Q: The target is a helix-turn-helix domain-containing protein from Escherichia coli: IRLLTIKEILQYIEDNLDIYNIDIDSLVTRSGYSRRNLQLLFKRFVGMPVGKYIRLRRVSRSAVLLRLTNLPLSVISTTLCYDSQQTFTREFKKHTGYTPKQYRENKVWVFHNISGPRTVHQEFEAPDFSYFD

The starting nanobody, numbered sequentially along its chain, is: QVQLVETGGGLVQPGGSLRLSCTASGFTGSIRASYWVRQAPGKGLEWLSGIKERTGTTSYARSVKGRFTISRDNAKNTLYLQMNSLQPDDTAVYFCVKELWVFGSVNDKLYWGQGTQVTVSS

A: All structures and binding outcomes here are computed predictions, untested by experiment.

Q: What happens with W101V and N107Q, both in the binder's CDR3?

A: The pair is predicted to weaken binding, so the starting design remains the parent sequence on which edits are made. W101 rests against target L10, E14 and R57, while the smaller valine keeps only E14. Position 107 just grazes the target either way. The binder also shifts, and neither edit can be blamed alone.

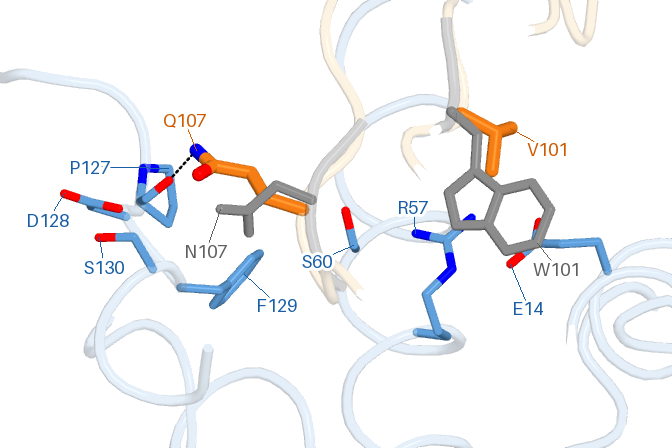
W101V and N107Q near target E14, R57 and S60, with old side chains gray, new ones orange and target residues blue. Each close-up shows one of several predicted models, with close polar atoms joined by dashes; some don't hold up in repeat predictions, and the text doesn't count them.

Q: How about R32W in CDR1 with V106D in CDR3?

A: Predicted binding is far weaker, and the mutant cannot be placed reliably. In the parent sequence, R32 forms a salt bridge with target E14, and V106 nestles against target M48, Y53 and L56. Losing that bridge or pushing a charge into a hydrophobic patch could each be responsible.

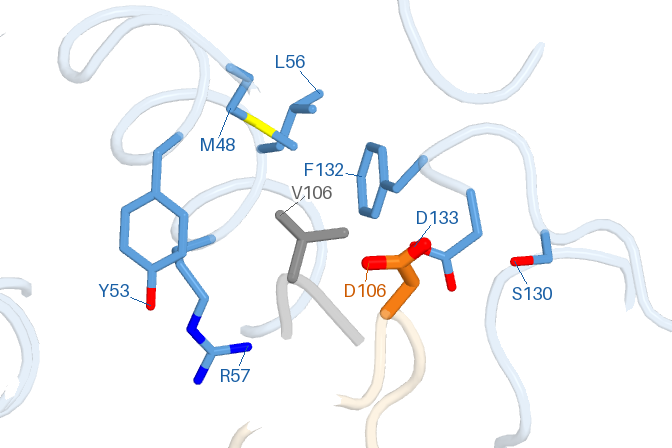
V106D overlaid on the parent's pose, near target M48, Y53, L56 and R57.

Q: What does N107T do?

A: Predicted binding is about the same, so the parent sequence stays. Threonine trades faint contacts with target R57, S60 and H112 for a hydrogen bond to N113, with no evident net benefit.

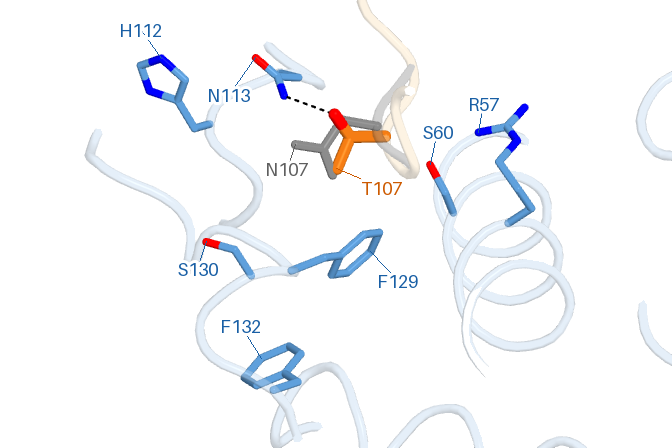
N107T beside target R57, S60, H112 and N113.

Q: And N107S?

A: The predicted effect is roughly neutral, and the edit is not kept. Serine skims target R57 and S60 much as asparagine does. The binder shifts and its framework W47 loses a backbone hydrogen bond to target L68, apparently at little cost.

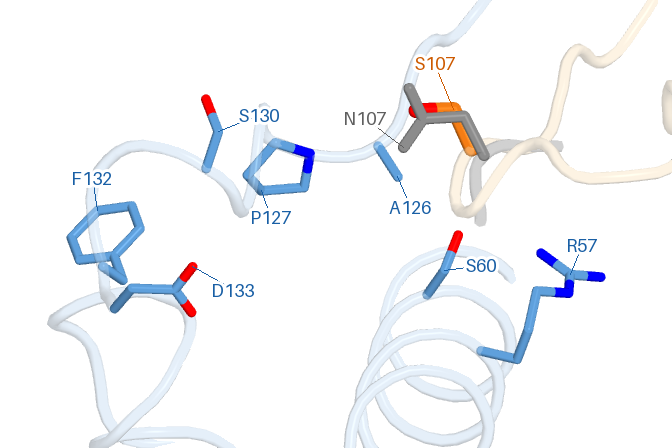
N107S near target R57, S60 and P127.

Q: What about K52H in CDR2?

A: It is expected to hurt. Lysine forms a salt bridge with target D18, whereas histidine, shorter and mostly uncharged, finds no lasting partner. The binder moves, also breaking the bridge from its D108 to target R61. The lysine probably helps hold the binder in position.

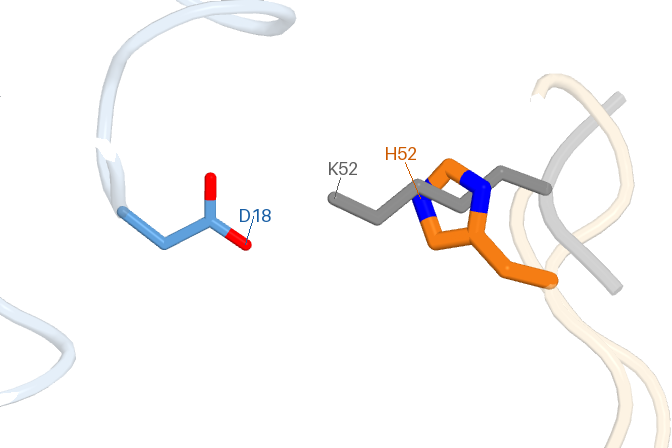
K52H opposite target D18.

Q: How does the CDR3 mutant with N107W and L110N fare?

A: It is predicted to bind worse. Tryptophan turns a marginal position into one that presses against target V59, S60, F129 and S130. However, binder position 110 gives up target L68 and only brushes V64, and the pose changes. Losing the leucine's hydrophobic contact may outweigh the gain, though the tryptophan could also be at fault.

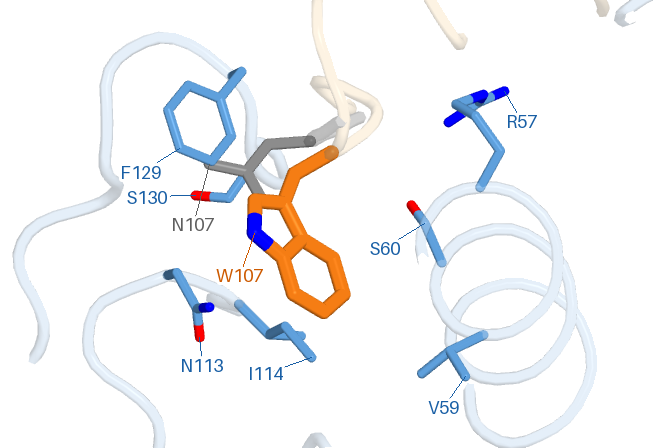
N107W among target V59, S60, F129 and S130.

Q: What is the effect of F103V in CDR3?

A: It is expected to make little difference, and the parent sequence keeps its phenylalanine. The ring spans target K7, L10 and Q11, while valine reaches only L10. As the binder moves, its V106 picks up target F129 and its W101 lets go of target L10. The changes may offset each other, and an aromatic ring does not appear essential here.

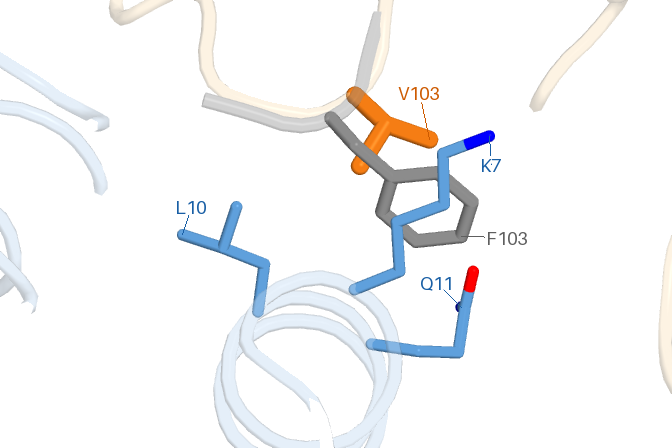
F103V beside target K7, L10 and Q11.

Q: What comes of Y35V in CDR1 with E99W in CDR3?

A: The predicted effect is negative. Both original residues engage target R61, Y35 by a hydrogen bond and E99 by a salt bridge. Valine retains the contact with target L68, and tryptophan lies against R61, V64 and L65, but both polar links vanish. The shifted binder also loses its K52 bridge to target D18. Hydrophobic contact seems a poor exchange for these pairings.

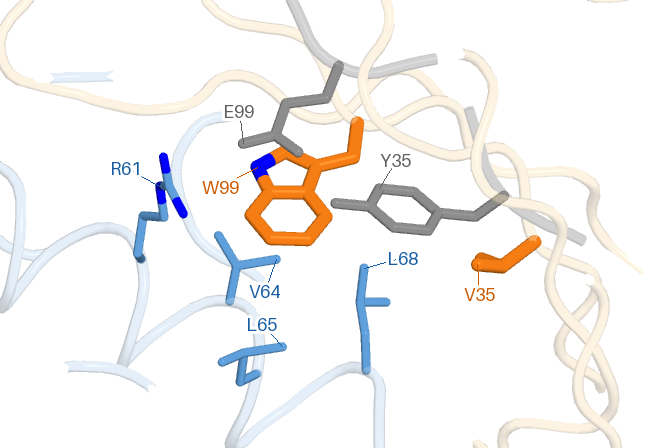
Y35V and E99W near target R61, V64, L65 and L68.

Q: How about V106P with D108T, both in CDR3?

A: Together they are predicted to strengthen binding, and this mutant becomes the parent sequence. Proline keeps valine's contacts with target M48 and L56 and its backbone hydrogen bonds to R57 and S60, while exchanging Y53 for F129. Threonine gives up aspartate's salt bridges to target R57 and R61, but hydrogen-bonds to R57 and S60 and pairs its backbone with that of A126.

In the adjusted pose, binder N107 gains a hydrogen bond to target D128, though binder W47 loses its backbone bond to target L68. Proline may stiffen the loop in a shape that suits this stretch of the target, but the credit belongs to the pair.

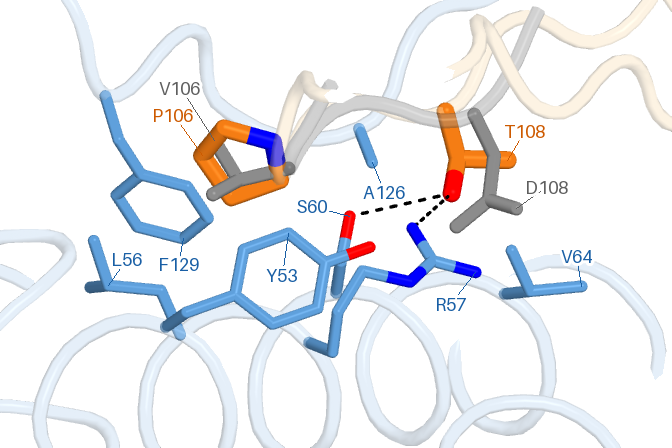
V106P and D108T among target L56, R57, S60, A126 and F129.

Q: What do P106M and N107R do from there?

A: The mutant is predicted to bind far worse, with no dependable placement on the target. P106 sits against target M48, L56 and F129, and N107 hydrogen-bonds to target D128 and the backbone of F129. Longer, flexible side chains might crowd this region, or the loop might lose its shape without proline.

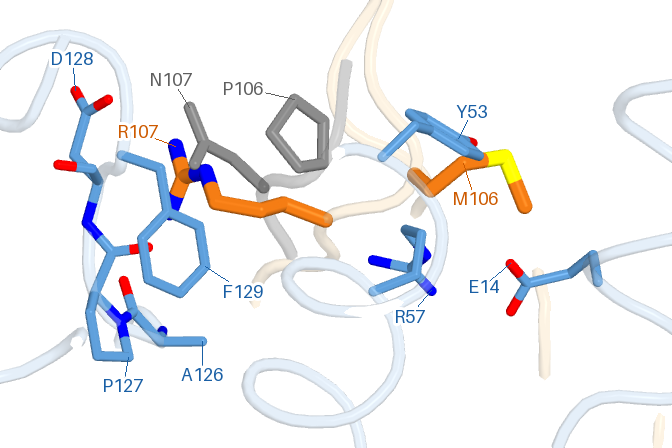
P106M and N107R overlaid on the parent's pose, near target Y53, R57, D128 and F129.

Q: And G104L, in the same loop?

A: It is expected to help, and it joins the parent sequence. Glycine, having no side chain, scarcely reaches target L10, V46 and Y53. Leucine settles against target I6 and F45, probably covering hydrophobic surface that glycine leaves bare. Binder P106 also gains target Y53, while binder T108 loses target V64.

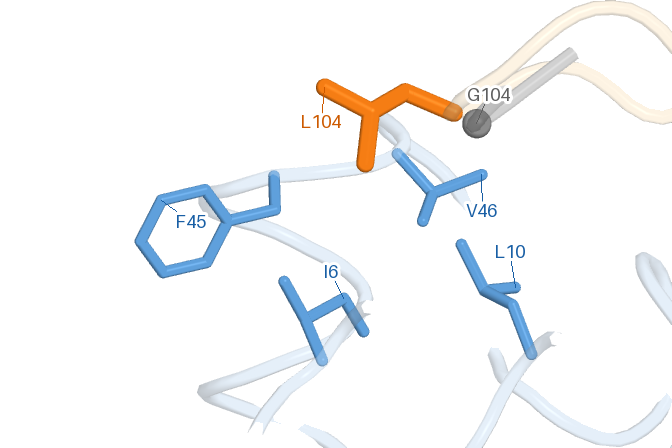
G104L beside target I6, L10, F45 and V46.

Q: What happens with E99V and T108F?

A: The predicted effect is strongly negative, and no trustworthy complex emerges. In the parent sequence, E99 lies against target V64 and T108 hydrogen-bonds to target R57. Phenylalanine's side chain cannot make that bond and may be too large, while valine removes a negative charge near the target's arginines. Either could account for the loss.

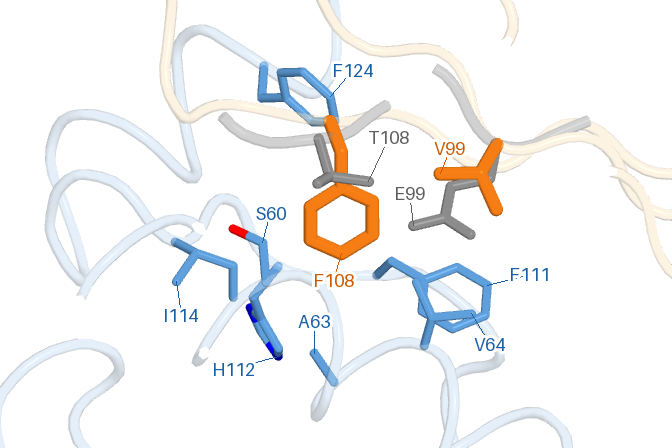
E99V and T108F with target S60, A63, V64 and F124.

Q: How does L104I fare?

A: Predicted binding is weaker, so leucine stays. Isoleucine touches target L10 instead of I6 and F45. New contacts from binder W101 to target Y53 and from binder K109 to target E123 do not make up the difference. The two side chains are the same size, so shape probably matters: branching next to the backbone seems to suit this patch less well.

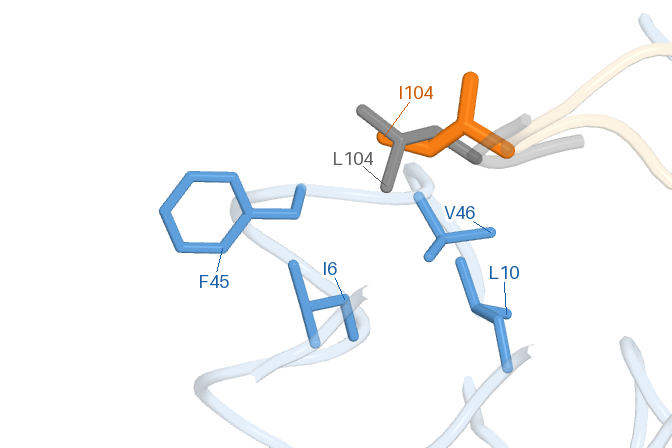
L104I near target I6, L10, F45 and V46.

Q: What about E99L with Y111F, both in CDR3?

A: They are expected to hurt badly, leaving the binder's position uncertain. E99 contacts target V64, while Y111 has no consistent partner. That casts suspicion on losing the glutamate, particularly as the mutants with tryptophan or valine there are also predicted to bind worse. Each carries a second edit, however, so the case is unproven.

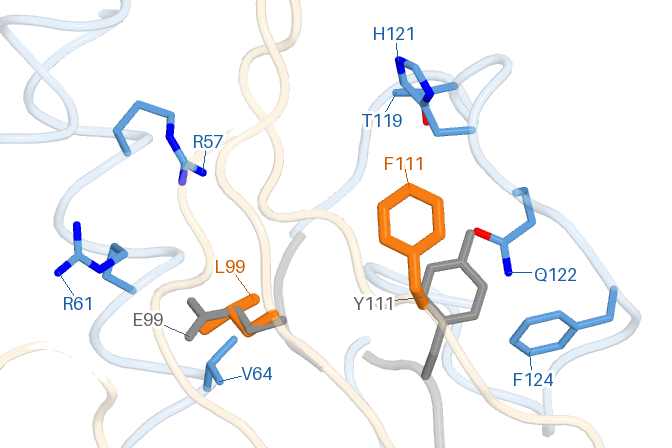
E99L and Y111F with target R57, R61, V64 and H121.

Q: What does W101V do by itself on the current parent sequence?

A: Predicted binding is stronger, and the edit is carried forward. Tryptophan lies across target L10, Q11 and E14, whereas valine rests on R57, and binder N107 loses a backbone hydrogen bond to that arginine. These contacts do not explain the gain. The earlier predicted loss with W101V could reflect either the accompanying N107Q or the different loop around it.

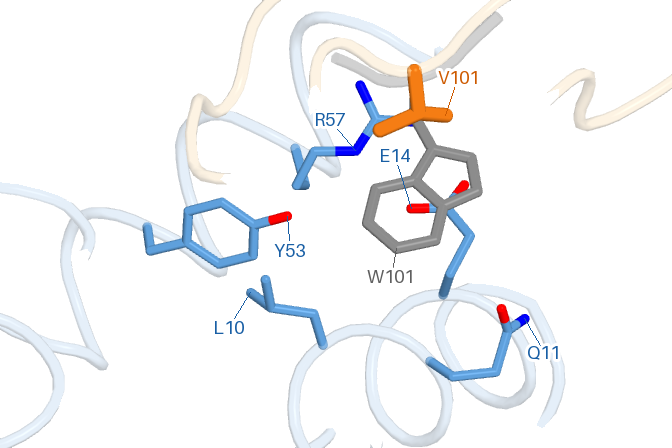
W101V among target L10, Q11, E14 and R57.

Q: And R32Q in CDR1?

A: It is predicted to weaken binding, so arginine stays. Glutamine hydrogen-bonds to target Q11 and still touches E14, but cannot form the salt bridge. The binder shifts, bringing its E99 close to the like-charged target E14, although E99 also gains a bridge to target R57. Binder L110 loses target L68 as well. Arginine's bridge appears worth its closeness to the positive target R57 and R61.

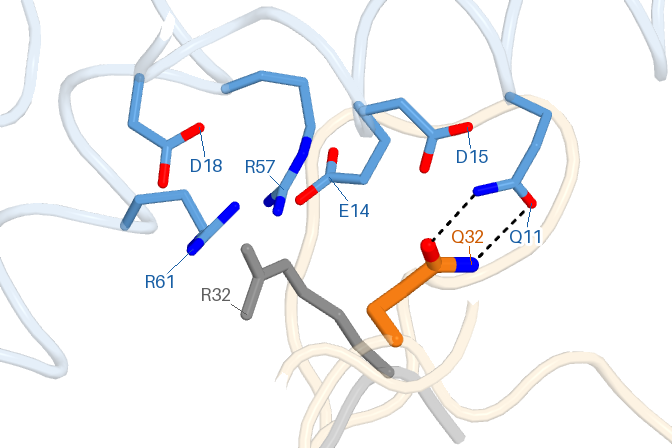
R32Q near target Q11, E14, R57 and R61.

Q: Which design is best overall?

A: The one carrying W101V, G104L, V106P and D108T. It is predicted to bind far better than the starting nanobody, and its interface is modelled with confidence: QVQLVETGGGLVQPGGSLRLSCTASGFTGSIRASYWVRQAPGKGLEWLSGIKERTGTTSYARSVKGRFTISRDNAKNTLYLQMNSLQPDDTAVYFCVKELVVFLSPNTKLYWGQGTQVTVSS

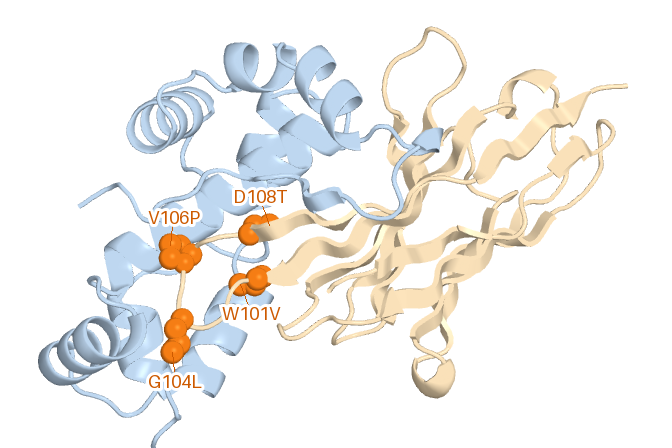
The final complex, with the target pale blue, the binder pale orange and the side chains changed by W101V, G104L, V106P and D108T as orange spheres.

Q: What does this target want from a binder?

A: The predictions favor a CDR3 with well-fitted hydrophobic side chains: leucine at 104 against target I6 and F45, a compact valine at 101 in this loop, and L110 against target V64, L68 and F124. They favor proline at 106, on target M48, Y53, L56 and F129, together with a small hydrogen-bonding threonine at 108 facing target R57. Binder N107 bonds to target D128, and the backbones of binder L110 and W112 pair with the target strand at F124 and Q122.

Around that core, they favor complementary charges, with binder R32, K52, R54 and E99 meeting target E14, D18, D15 and R61 respectively. They argue against giving up the bridges at binder positions 32 and 52, and against isoleucine at 104. Less certainly, since the evidence comes from paired edits, they disfavor a hydrophobic residue at 99, aspartate or methionine at 106, a bulky ring at 108 and asparagine at 110.